A minibinder against a cyanobacterial ferric uptake regulator

An exposed β-strand poses a double problem: a partner must match its backbone hydrogen bonds while fitting side chains against the neighboring, largely nonpolar surface. Here the strand belonged to a ferric uptake regulator family protein from Cyanobacteriota.

Target sequence: MAKGLSDRQRQILRILEASSKELSGQELHKLGSELGQSMGLATVYRNLRVLQQAGRVRCRHLPSGELLYSPLERDVHHLTCLECGTSQPLTSCPVEQQGLKLPTPEGFEPLFHTLEVFGYCAKCKPE

Starting minibinder: SRYSLSWELEEFEDYYVLTIIIYDRRTGRPILRFRLVIRATNRADADRVARDLDRQFREIFGISQ

Predicted complex (target, then binder):
């Protein structure tokens, strides 16, 4: 269990849990400031790293180089443009539709997964 | 086959993350990235999940063992 989270870490996690979308560290910094938490951007990233190690958040790298964060306990499926990095959610998991079965051997249970399908958006689509 | 597969199992404090990437062999670019959180007490258990999913993804994408 992730006991001993700091007030700053709990605030970051609350912001992520309240958001229906993934957030960048800069968005988290801005939202934290709007809620009265004074924390520098470097401190935000340091606490995100701690939360990731503790199994509370995940990080997704966009092709643009941008880092997006979300709670670890959230299944997410995205279609991502290889050129510009724009992402949009998928409504269902395409590999589960093809018969993928998550194994549950004794001693553990797979909990949450993410899936990215890569392609090109309309603006970046080759002719 | 048209596709290739790589996977990696990363250890964190209290869990593992399995990453599987399917590549288009013709372009060398990824077409799919799958990540799974695995809460396991040891790496051997997480490895078994990884090998099972590796087999399943190879079957789905027509990749030989």
């Amino acid at each position: 269990m992730a006991k001993g989270l700091s007030d700053r870490q709990r605030q970051i996690l609350r912001i992520l849990e309240a958001s229906s979308k993934e957030l960048s560290g800069q968005e988290l910094h801005k939202l934290g400031s709007e809620l009265g938490q004074s924390m520098g951007l470097a401190t935000v990233y340091r606490n995100l790293r701690v939360l990731q190690q503790a199994g509370r958040v995940r990080c997704r790298h966009l092709p643009s180089g941008e880092l997006l964060y979300s709670p670890l306990e959230r299944d997410v499926h995205h279609l991502t443009c290889l050129e510009c990095g724009t992402s949009q959610p998928l409504t269902s998991c395409p590999v589960e539709q093809q018969g993928l079965k998550l194994p549950t051997p004794e001693g553990f249970e797979p909990l949450f997964h993410t899936l990215e399908v890569f392609g090109y958006c309309a603006k970046c689509k080759p002719e | 086959s048209r596709y290739s597969l790589s996977w990696e199992l990363e250890e964190f404090e209290d869990y593992y993350v399995l990453t599987i990437i399917i590549y288009d062999r013709r372009t060398g670019r990824p077409i799919l990235r799958f990540r799974l959180v695995i809460r396991a007490t040891n790496r051997a258990d997480a490895d078994r999940v990884a090998r099972d999913l590796d087999r399943q993804f190879r079957e789905i994408f027509g990749i030989s063992q």

All structures and binding outcomes were computed, and none was measured experimentally.

The binder's third strand paired with target residues Leu111 to Phe118, while its helix covered the stretch from target Val95 to Phe108. This sequence was the first working design, the reference on which edits were made and judged. Residues below are the binder's unless assigned to the target.

Given R29H and R33E, predicted binding stayed level. His29 still touched target Leu82 but lost the hydrogen bond to target Tyr120. Glu33 replaced a salt bridge to target Glu116 with a like-charge encounter, yet kept its backbone pairing, which perhaps mattered more. Neither edit was kept.

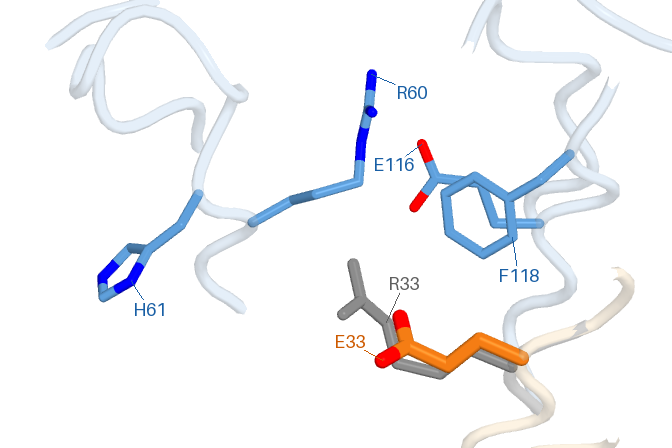
R33E near target His61, Glu116 and Phe118, with the old side chain gray, the new one orange and target residues blue. Dashes in these pictures mark polar contacts in a single prediction; the text follows the consensus of the predictions, so the two can differ.

L32R with V37I seemed to diminish predicted affinity, and both were dropped. Leu32 had rested on target Leu115, and Val37 on target Leu72, but this design could not be placed reliably. A charge against leucine was the likelier culprit, although the edits were not separated.

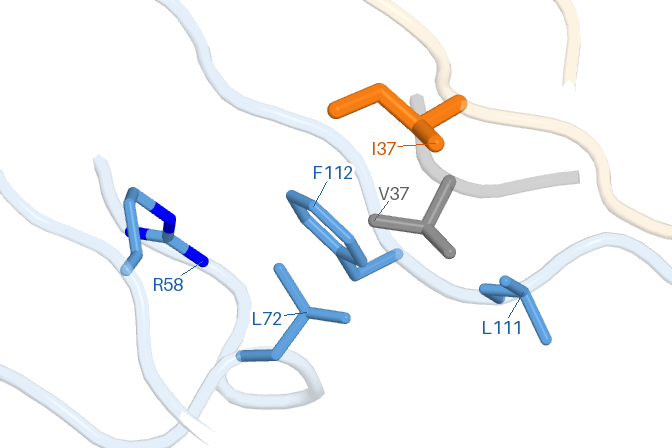
V37I beside target Leu72, Leu111 and Phe112.

The computed call for F12W with R33K was no change, so the working design stood. Phe12 had lain against target Gln52 and Gln53, whereas tryptophan only grazed the latter. Lys33 kept the backbone bond to target Glu116 without the salt bridge, again suggesting that the ion pair was dispensable.

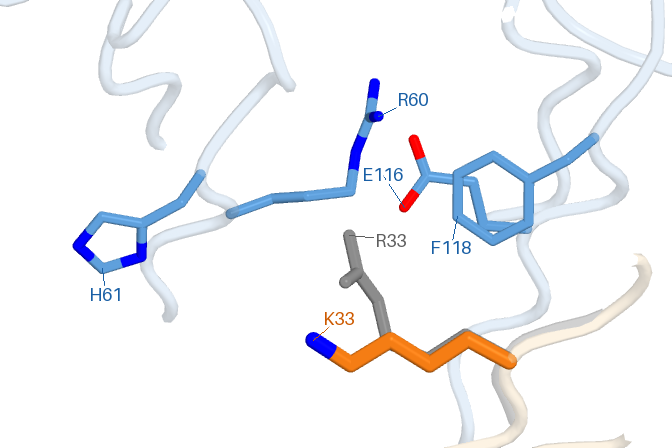
R33K beside target His61, Glu116 and Phe118.

The R35S and F57W edits spared predicted affinity and were not retained. Ser35 added a hydrogen bond to target Thr114, while Trp57, in the helix, kept target Leu100 but lost target Val95. These changes may have cancelled, or both been minor.

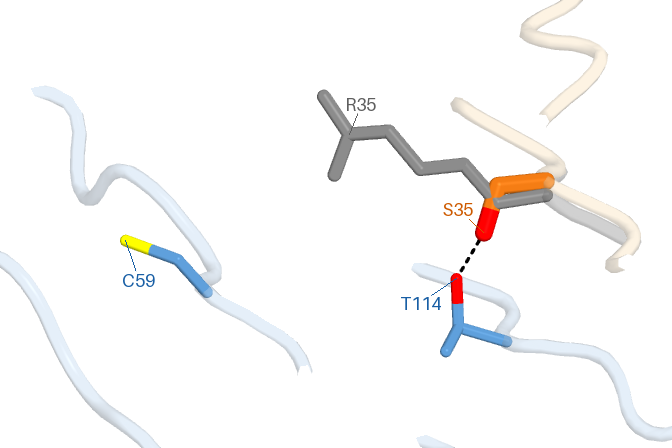
R35S near target Cys59 and Thr114.

For I31T with I60F, the modelled verdict was an equivalent binder, and neither was adopted. Position 31 bonded to target Phe118 through its backbone, which threonine also supplied. Phe60 covered target Gln98 and Leu100 as isoleucine had.

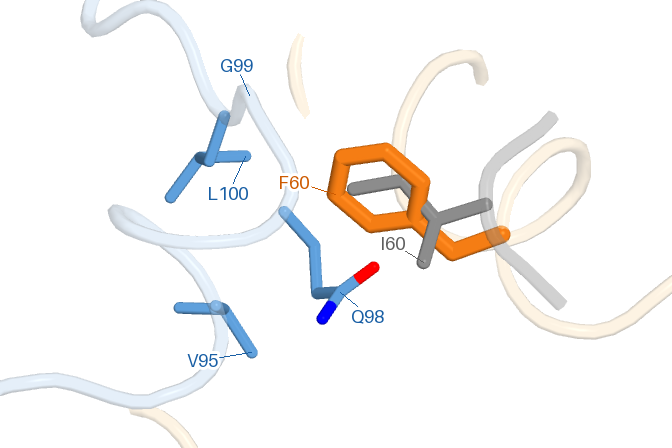
I60F near target Val95, Gln98 and Leu100.

The predicted outcome of F34M with D52L was no change, leaving the working design in place. Flexible, nonpolar Met34 preserved phenylalanine's contacts with target Leu100, His113 and Leu115. Leu52 reached target Pro105 as well as Pro103, without evident benefit.

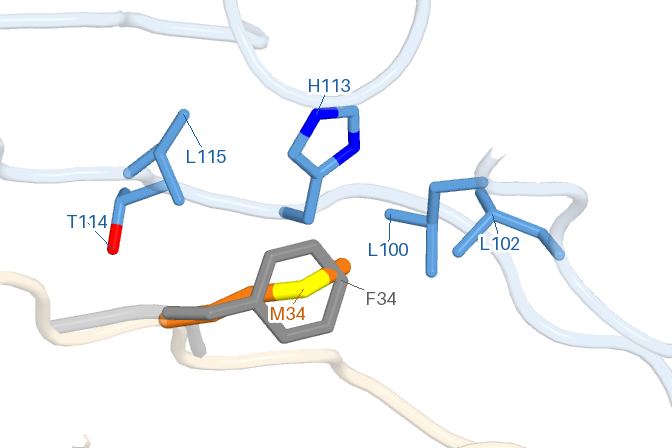
F34M among target Leu100, His113 and Leu115.

Given F34G and I60E, predicted binding dropped, and the pair was discarded. No dependable bound arrangement emerged. Glycine removed the ring lying against target Leu100, His113 and Leu115, while glutamate put a charge where Ile60 had met the same Leu100. Either could have disrupted this nonpolar patch.

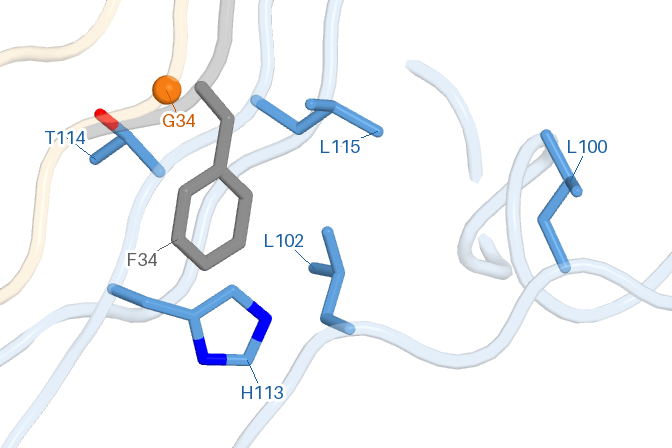
F34G among target Leu100, His113 and Leu115.

E13W with D52S seemed to leave computed affinity intact, and neither went forward. Loop residue Trp13 gave up glutamate's contact with target Gln53, and little Ser52 still touched target Pro103. Neither position appeared demanding.

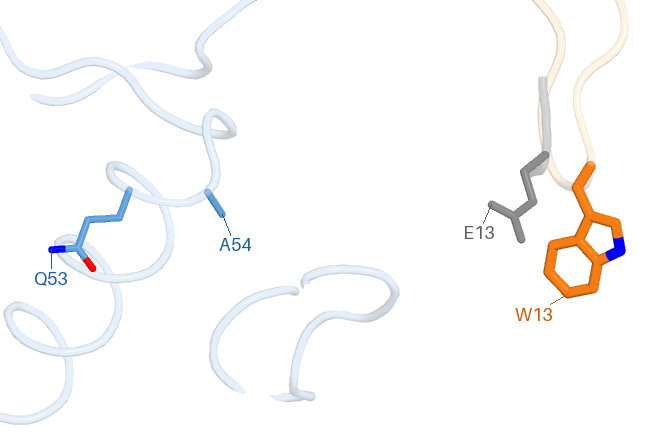
E13W near target Gln53 and Ala54.

The call for F12T with I60Q was no change in predicted binding, and the working design remained. Thr12 lost contact with target Gln52 and Gln53, suggesting that this loop contributed little. Gln60 exchanged packing against target Gln98 and Leu100 for a hydrogen bond to the backbone of target Val95.

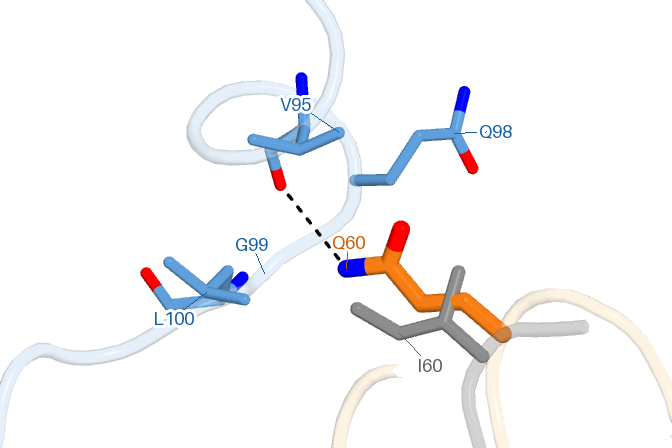
I60Q near target Val95, Gln98 and Leu100.

The V37Y and D45V edits boosted predicted affinity and entered the working design. Tyr37 retained valine's backbone pairing and contact with target Leu72, while its larger ring reached target Arg58 and Phe112. In the helix, Val45 met target Phe108, where aspartate had made no lasting contact. Thr41 also gained hydrogen bonding to target Gly107. Broader packing plausibly helped, but neither edit could be credited alone.

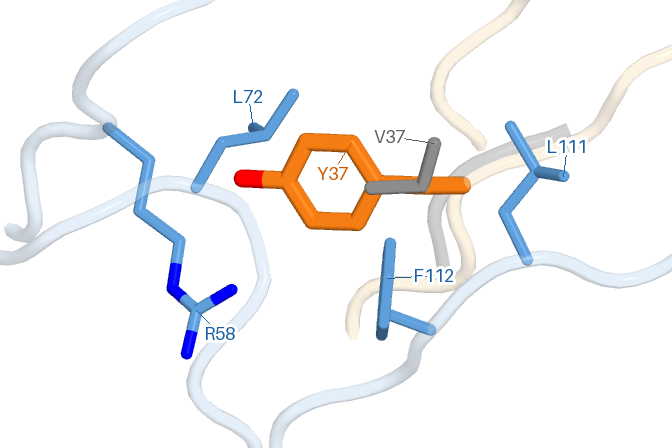
V37Y beside target Arg58, Leu72 and Phe112.

For R33P with L53S, the predicted verdict was a severely impaired binder, which was rejected. It found no convincing position on the target. Proline lacks the amide hydrogen used in strand pairing, here with target Glu116, and serine could hardly replace leucine against target Leu100, Leu102 and Pro103. Both defects may have contributed.

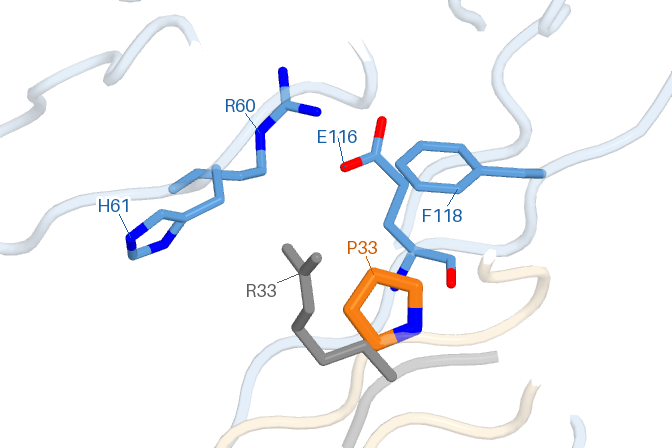
R33P beside target His61, Glu116 and Phe118.

The outcome of P30V with F34Y was a large improvement in predicted binding, and both were carried forward. Tyr34 kept phenylalanine's partners and extended to target Val95. Val30 held target Phe118 but lost target Leu82, and Arg29 lost its bond to target Tyr120. Tyrosine's longer reach was a plausible cause, although these modest changes did not explain the size of the gain.

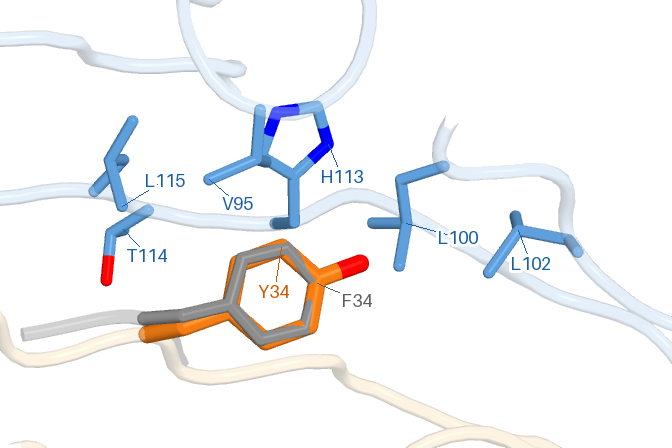
F34Y among target Val95, Leu100, His113 and Leu115.

Given Y34Q and Y37M, predicted binding dropped sharply, so both tyrosines stayed. The complex could not be modelled with confidence. One ring had spanned target Val95, Leu100, His113 and Leu115, the other target Leu72, Leu111 and Phe112. Narrower, flexible side chains probably covered these surfaces poorly, though each edit's share was unknown.

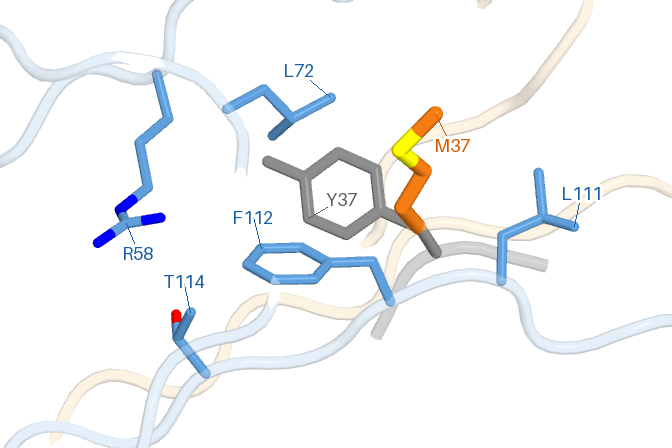
Y37M beside target Leu72, Leu111 and Phe112.

V45Y with L53M seemed to diminish modelled affinity and was set aside. Tyr45 touched target Gly107 instead of Phe108. Met53 kept target Leu100 and Leu102 but lost target Pro103, and Val49 parted from target Pro105. The helix apparently fitted this loop less closely with the longer side chains.

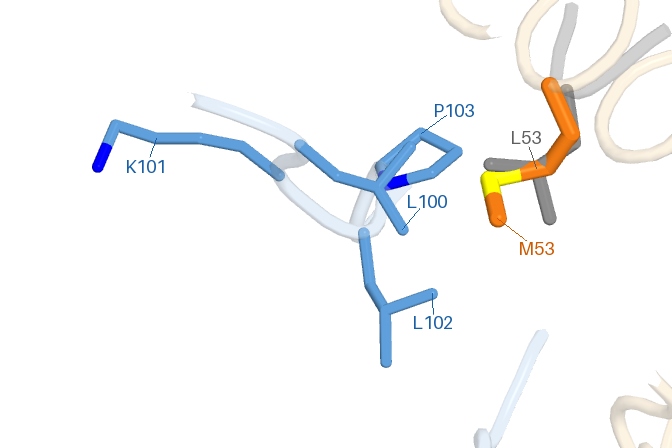
L53M beside target Leu100, Leu102 and Pro103.

The computed binding call for V30P with I38F was a gain, and both joined the working design. Restored Pro30 touched target Phe118 as valine had. Phe38 offered an aromatic partner to target Phe108, which Leu36 now also reached, although each strand tyrosine shed a leucine contact. Better packing around that target ring was a reasonable inference, but proline may also have helped.

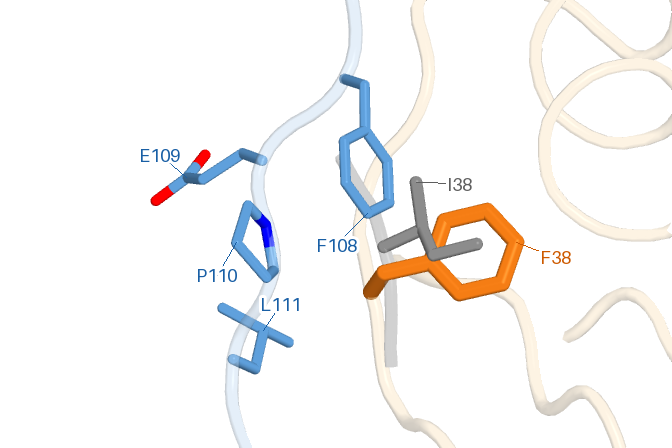
I38F near target Phe108 and Pro110.

The I31L and Y34M edits compromised predicted affinity and were not kept. Leu31 preserved the backbone bond to target Phe118, while Met34 lost target Val95 and picked up target Leu115. Methionine had earlier seemed to match phenylalanine, so this loss fitted a preference for tyrosine over both, without excluding a cost from Leu31.

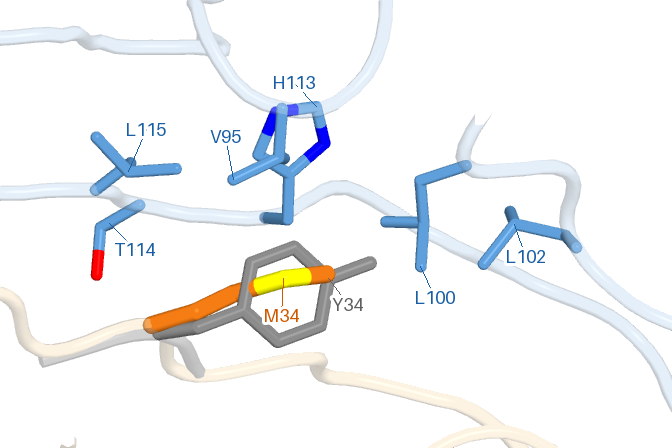
Y34M among target Val95, Leu100, His113 and Leu115.

For I31T with F38Y, the predicted verdict was an equivalent binder, and the working design was unchanged. Thr31 maintained strand pairing, and Tyr38 still lay against target Phe108, although Val45 no longer did. The added ring hydroxyl brought no apparent advantage.

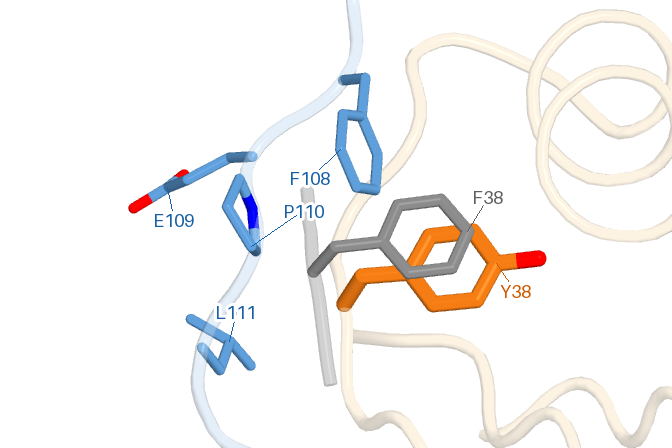
F38Y near target Phe108 and Pro110.

The best design overall carried F34Y, V37Y, I38F and D45V. It ranked far above the start in predicted binding, with a confidently modelled interface.

Final sequence: SRYSLSWELEEFEDYYVLTIIIYDRRTGRPILRYRLYFRATNRAVADRVARDLDRQFREIFGISQ

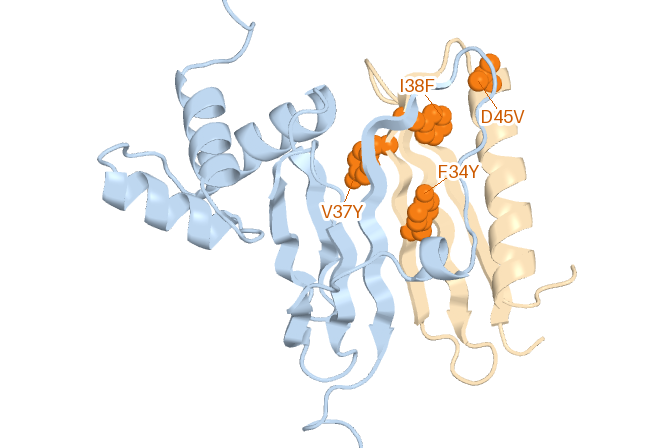
The final complex, with the target pale blue, the binder pale orange and side chains differing from the start as orange spheres.

The predictions favored a binder strand paired with the target backbone from Gly107 to Phe118 and furnished with broad side chains: tyrosine at 34 against target Val95, Leu100 and His113, tyrosine at 37 against target Phe112, and phenylalanine or tyrosine at 38 against target Phe108. In the helix they favored aliphatic residues, with Val45 beside target Phe108 and Leu53 against target Leu100, Leu102 and Pro103. Positions 12, 13 and 52 were permissive, and the salt bridge from 33 appeared optional.

Because edits came in pairs, the cautions remained inferences. The predictions argued against proline within the pairing strand, charge at the nonpolar contacts of 32 and 60, removal of the rings at 34 and 37, added bulk at 45, and replacement of Leu53 with serine or methionine.